The target is a DUF1795 domain-containing protein from Amycolatopsis. Its site spans strands, flanking helices and loops, mixing hydrophobic patches with acidic side chains and exposed backbone.

Target sequence: MNTTVPLEFIVPTGWVQVAADTVGAPEGSAVLLDAATRGSGFTTNITVGGEEEPAGRRLADVADDVLRDLEAAATDVVADGRDVLEDPDGQEGLVQQVRLTAEIDGARYRLVQSQVFRPLPGAVLRIVLTATEDRFPVLVKDFEAFVGTVRQRR

The starting design, a 70-residue minibinder: MKEIKYKSKNGNILRVRYKIKDGMASIIVFHEGKDKEHKFKIPFKNEKQLKFKIFSIVARFYYSFLEFSN

All structures and binding outcomes here were computed, not measured. Each candidate was compared with its parent, the best design so far, and its swaps were kept only where stated. Residues belong to the binder unless marked as the target's.

## Candidate 1: Q49F, E67D

Q49F with E67D underperformed the starting design in silico. Gln49 had hydrogen-bonded to target Glu51, and loop residue Glu67 had formed a salt bridge with target Arg38. Phenylalanine cannot make that hydrogen bond and aspartate has less reach, but no reliable pose emerged to show which mattered.

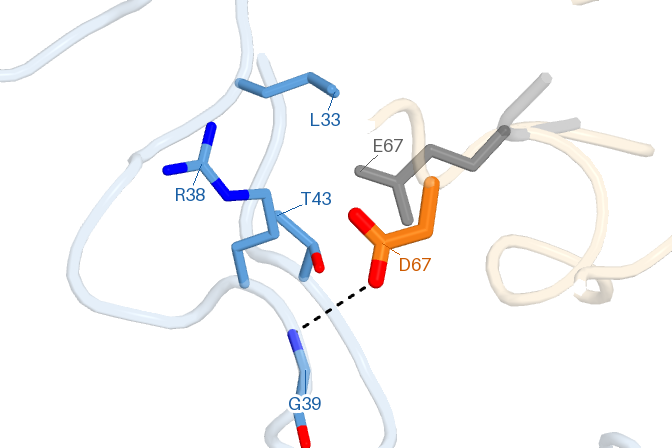
E67D near target Arg38, with the old side chain gray, the new one orange and target residues blue. The close-ups each come from a single predicted structure, whose polar contacts are dashed; the text follows the consensus of the predictions, so the two can differ.

## Candidate 2: F52A, K53L

The helix swaps F52A and K53L were predicted to impair binding. Phe52 had rested against target Pro26, Glu51 and Arg126, while Lys53 paired with target Asp69. The new pose was uncertain, though lost packing and charge pairing are plausible causes.

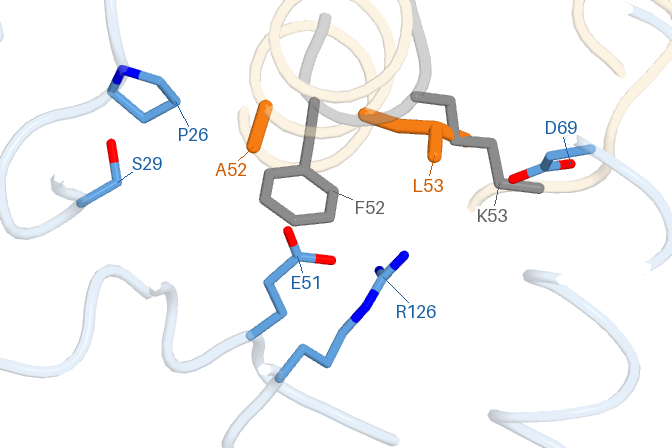
F52A and K53L near target Pro26, Glu51, Asp69 and Arg126.

## Candidate 3: F40S, F52E

F40S with F52E scored below the parent and could not be placed reliably. Serine removed a strand's aromatic cover over target Ala72 and Ala73, and Glu52 may have been repelled by target Glu51.

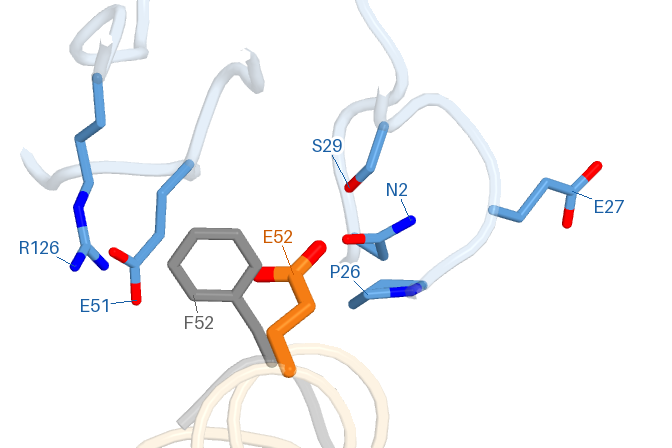
F52E laid onto the parent's pose, near target Pro26, Glu51 and Arg126.

## Candidate 4: S64D, E67L

With S64D and E67L, the modelled interaction got stronger, and both loop swaps were kept. Ser64 had only grazed the target, whereas Asp64 hydrogen-bonded to target Thr43 and the backbone of target Gly39, Ser40 and Gly41. A carboxylate suits such a loop because it can accept bonds from exposed amides. Leu67 traded the salt bridge with target Arg38 for hydrophobic contact with target Val18, so either swap may have helped.

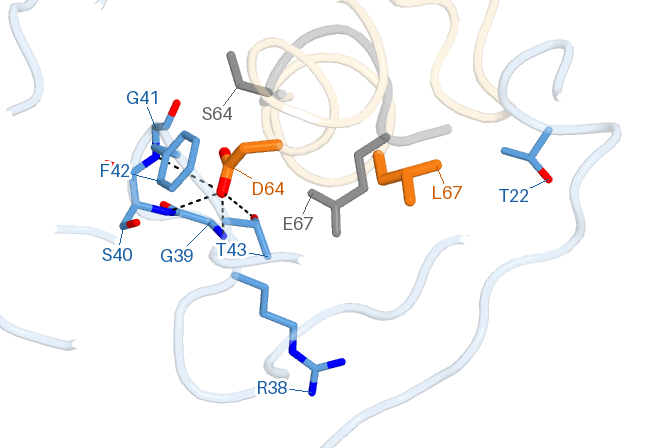
S64D and E67L beside the target loop from Arg38 to Thr43.

## Candidate 5: K53P, D64Y

K53P with D64Y was expected to give a far weaker binder. No dependable pose was found. Proline removed the charge facing target Asp69 and probably disturbed the binder's helix, while bulky tyrosine was unlikely to reproduce aspartate's bonds to the target loop.

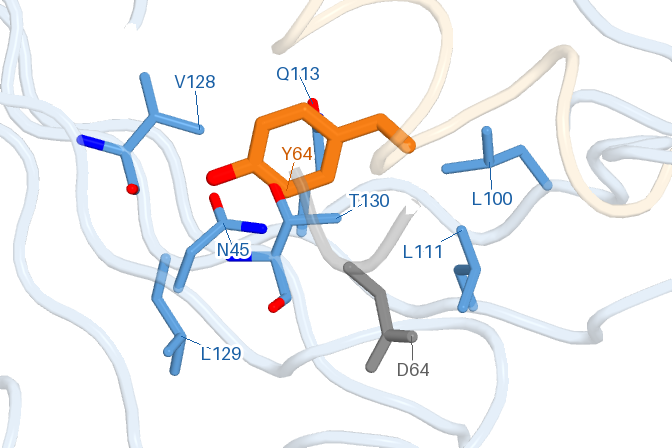
D64Y laid onto the parent's pose, near target Asn45, Gln113 and Thr130.

## Candidate 6: K45R, D64N

K45R and D64N outperformed the parent in silico and were carried forward. Arg45, in a loop, preserved lysine's salt bridge with target Glu53, adding a hydrogen bond to the backbone of target Glu52 and packing against target Pro54. Asn64 still bonded to target Gly41 and Thr43, but no longer to target Gly39 or Ser40. Neither swap was tested alone.

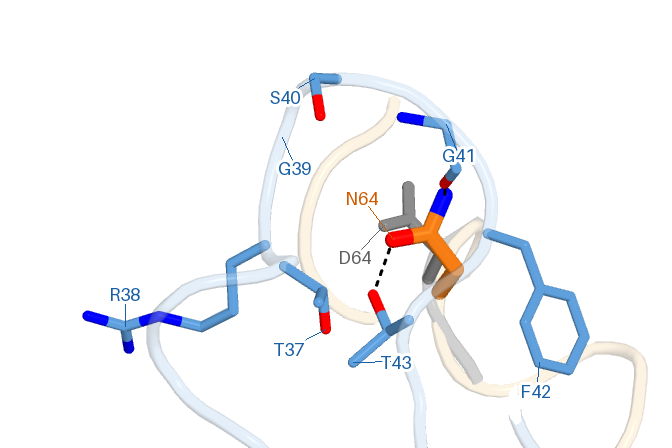
D64N with target Gly39, Ser40, Gly41 and Thr43.

## Candidate 7: F52T, R60T, Y63G, N64D

Together, F52T, R60T, Y63G and N64D were predicted to improve binding, giving a new parent with a shifted pose. Thr52 stayed against target Pro26 and Glu51. Where Arg60 had bonded to target Asn45 and Thr47, Thr60 met target Leu70 and hydrogen-bonded to target Gln113.

Gly63 gave up tyrosine's packing against target Val18, Val23 and Leu33, and the restored Asp64 bonded to target Thr43. Smaller side chains may have let the helix and following loop settle differently.

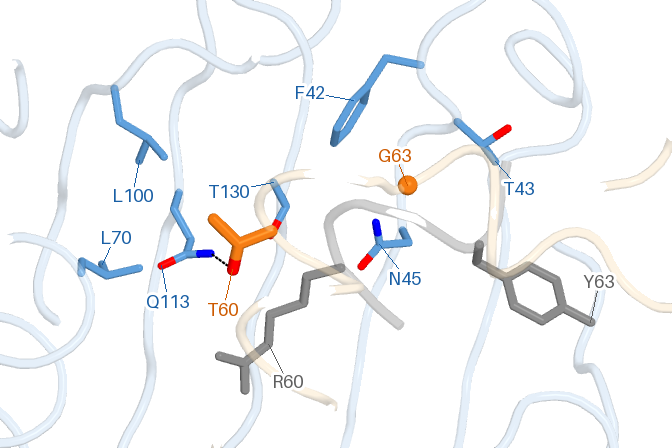
R60T and Y63G near target Thr43, Asn45, Leu70 and Gln113.

## Candidate 8: I42H, F55L, F61K, L66M

The combination of I42H, F55L, F61K and L66M scored far below the parent, with no trustworthy pose. All the replaced residues had supplied nonpolar packing. Phe61 had lain among target Leu70, Ala73, Ala74, Leu100 and Ala102, where burying lysine's charge would probably be costly, although the other swaps may share the blame.

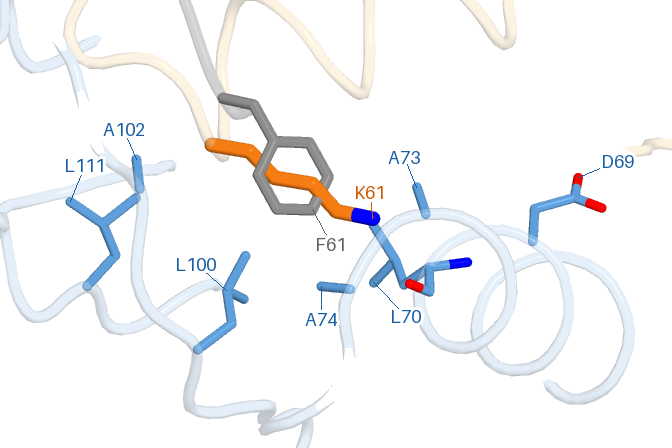
F61K laid onto the parent's pose, among target Leu70, Ala73, Leu100 and Ala102.

## Candidate 9: H31L, G63A

H31L with G63A scored about level with the parent. Leu31, on a strand, lost histidine's hydrogen bond to target Asp105, while Ala63 gained packing against target Thr43 and Asn45. These effects may have cancelled, or both been small.

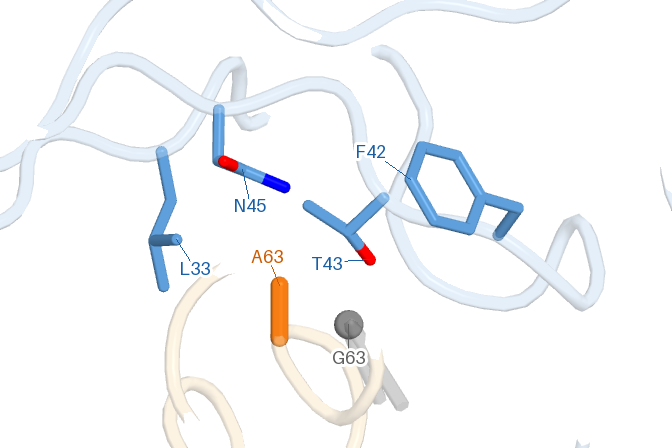
G63A beside target Thr43 and Asn45.

## Candidate 10: F40L, T52L

The modelled interaction got weaker with F40L and T52L. Leu40 still touched target Ala72 and Ala73, and Leu52 still touched target Pro26 and Glu51, so the contacts leave the decline unexplained.

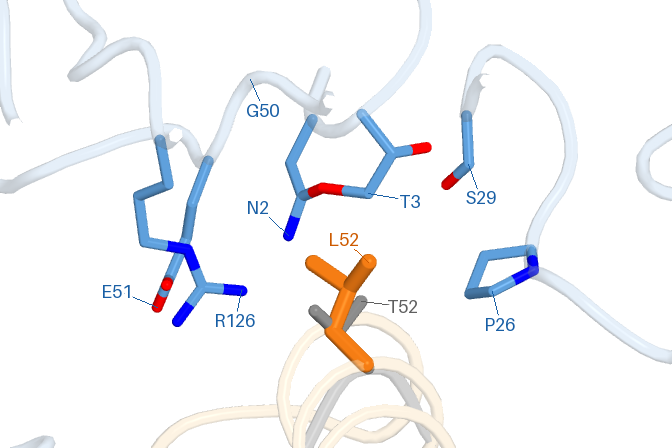
T52L near target Pro26 and Glu51.

## Candidate 11: P43E, F55W

P43E and F55W left predicted binding essentially unchanged. Strand position 43 had little target contact before or after. On the helix, Trp55 covered the same target patch as phenylalanine, Val23 through Pro26 plus Val31, suggesting room for a larger ring but little to gain.

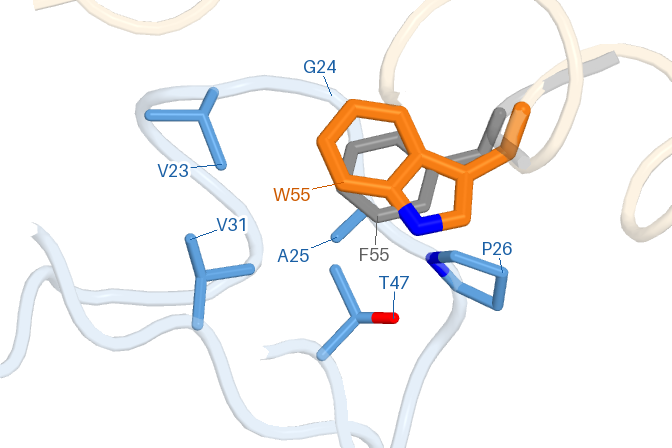
F55W with target Val23 through Pro26 and Val31.

## Candidate 12: F40Y, R45P

F40Y with R45P greatly underperformed in silico. Tyr40 maintained contact with target Ala72 and Ala73, but Pro45 lost arginine's hold on target Glu52, Glu53 and Pro54. That loss, or proline's backbone constraint, could explain the drop, though a penalty from tyrosine's hydroxyl cannot be excluded.

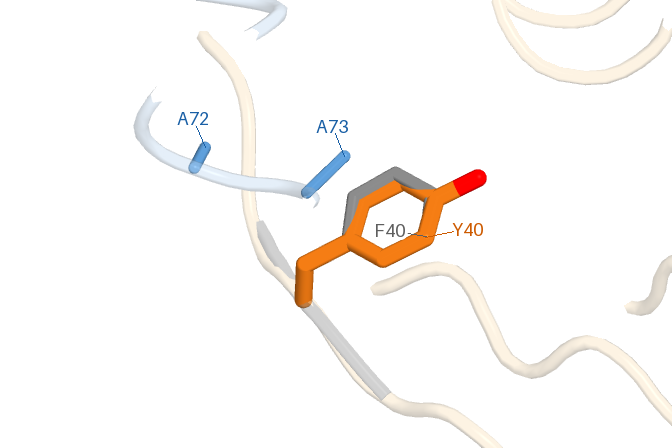
F40Y beside target Ala72 and Ala73.

## Candidate 13: F55I, F68H

With F55I and F68H, the candidate was expected to bind about as well as the parent. Ile55 reached only target Val23 and Ala25, and His68 merely brushed target Thr22, where phenylalanine had packed. New contacts elsewhere, including a hydrogen bond from Tyr6 to the backbone of target Val23, may have compensated.

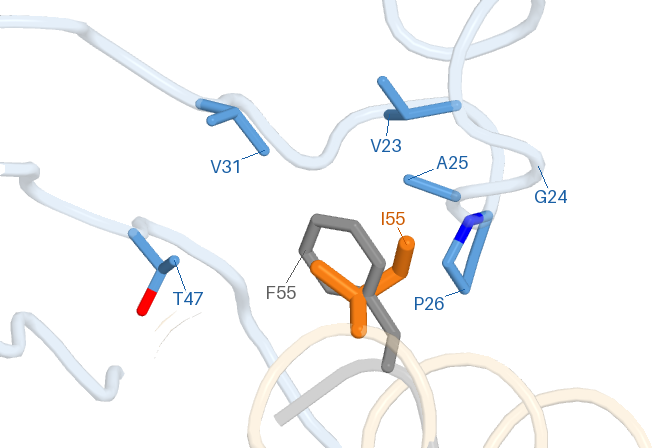
F55I with target Val23, Ala25, Pro26 and Val31.

## Candidate 14: R45Q, K48V, K53V, F55Y

R45Q, K48V, K53V and F55Y were predicted to impair binding severely, and the pose was unresolved. The swaps stripped positive charge from beside an acidic surface, including the partners of target Glu53 and Asp69. Tyr55 may also have brought a hydroxyl onto a largely nonpolar patch.

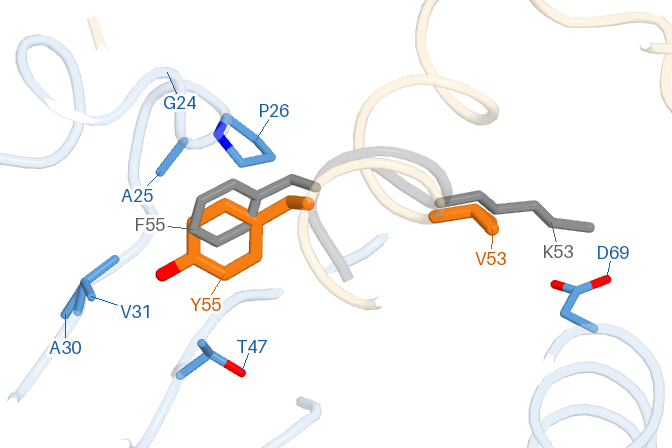
F55Y and K53V laid onto the parent's pose, near target Pro26, Val31 and Asp69.

## Candidate 15: H31I, Q49H

H31I with Q49H scored above the parent and replaced it. Ile31 exchanged a hydrogen bond to target Asp105 for packing against that residue, which Lys34 now also leaned on. His49 rested against target Glu51, which glutamine had scarcely reached in the parent. Closer fit at either place may account for the gain.

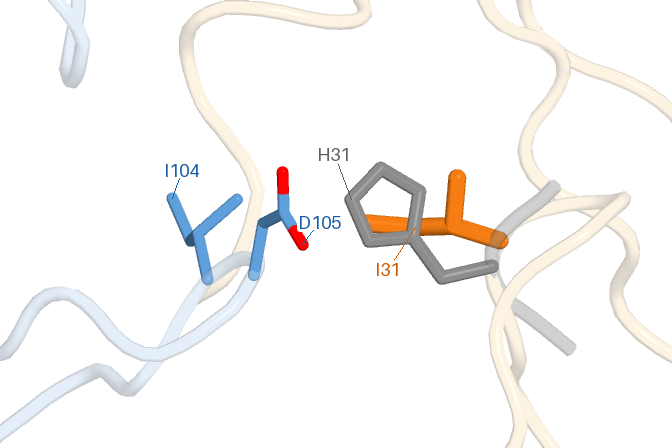
H31I beside target Ile104 and Asp105.

## Candidate 16: F55L, A59G, D64L, L66R

After F55L, A59G, D64L and L66R, the modelled interaction got much weaker and the pose moved. Leu64 could not make aspartate's hydrogen bonds to target Gly41, Phe42 and Thr43. Arg66 lost leucine's packing against target Leu33 and Asn45, Gly59 lost a backbone bond to target Asn45, and Leu55 covered less of its patch. The losses probably compounded.

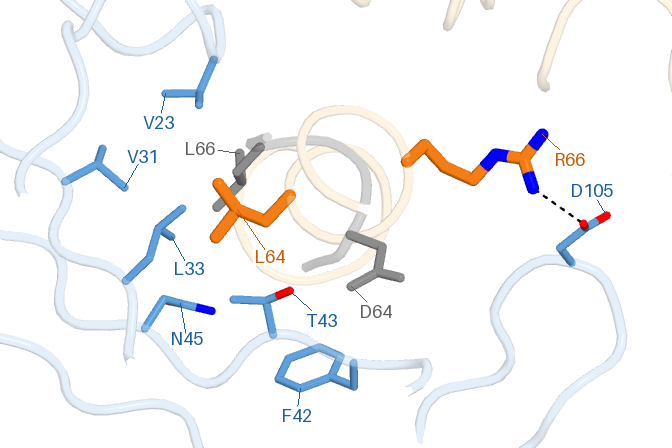
D64L and L66R near target Val23, Leu33, Thr43 and Asn45.

## Candidate 17: S56N, F61L

S56N with F61L roughly matched the parent in silico. Asn56 only skimmed target Arg126. Leu61 kept target Ala73, Ala74 and Ala102 but lost target Leu70 and Leu100. A smaller hydrophobic residue thus seemed tolerable, perhaps helped by new packing from Phe55 and Ile57.

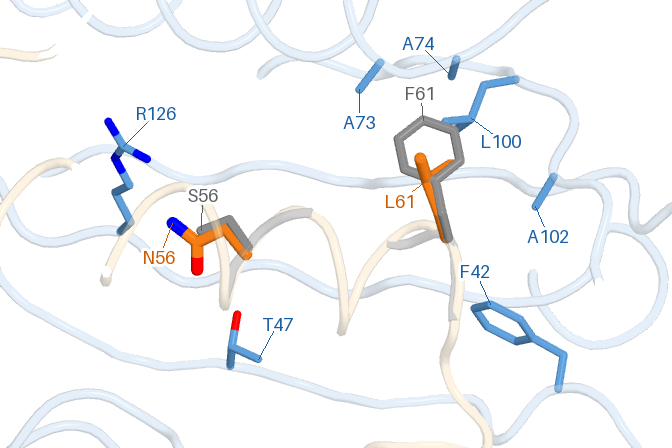
F61L and S56N near target Ala73, Ala102 and Arg126.

## What the predictions favored

Candidate 15 was best overall and was expected to be a far stronger binder than the start. It carried H31I, K45R, Q49H, F52T, R60T, Y63G, S64D and E67L.

Its sequence: MKEIKYKSKNGNILRVRYKIKDGMASIIVFIEGKDKEHKFKIPFRNEKHLKTKIFSIVATFYGDFLLFSN

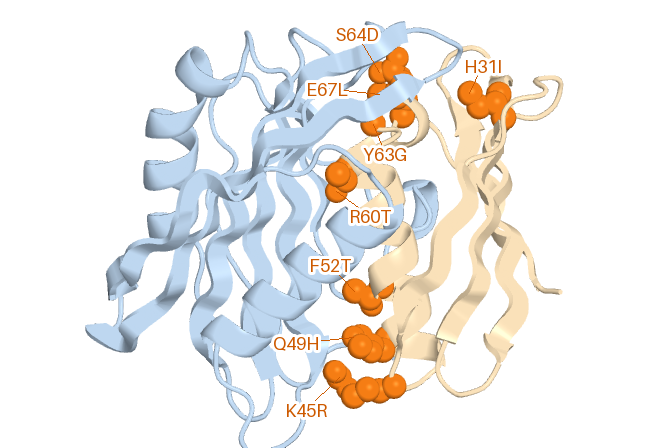
The final complex, with the target pale blue, the binder pale orange and side chains changed from the start as orange spheres.

Because swaps always came in groups, preferences at single positions remain inferences. The predictions favored hydrophobic helix residues at 55, against target Val23 through Pro26, and at 61, in the patch around target Ala73 and Ala102. Phenylalanine served at both, with tryptophan or isoleucine tolerated at 55 and leucine at 61. Phe40 and Leu66 extended the packing, and Ile31 with His49 added to it.

Around this core, the predictions favored Arg45 and Lys53 opposite target Glu53 and Asp69, and aspartate or asparagine at 64 to bond with the target loop at Gly41 and Thr43. Small residues suited the final pose: threonine at 52 and 60, and glycine or alanine at 63. The changes to avoid were those seen in the largest predicted losses, notably proline or lost positive charge at 45 and 53, charge at 61 or 66, and a bulky, largely nonpolar side chain at 64.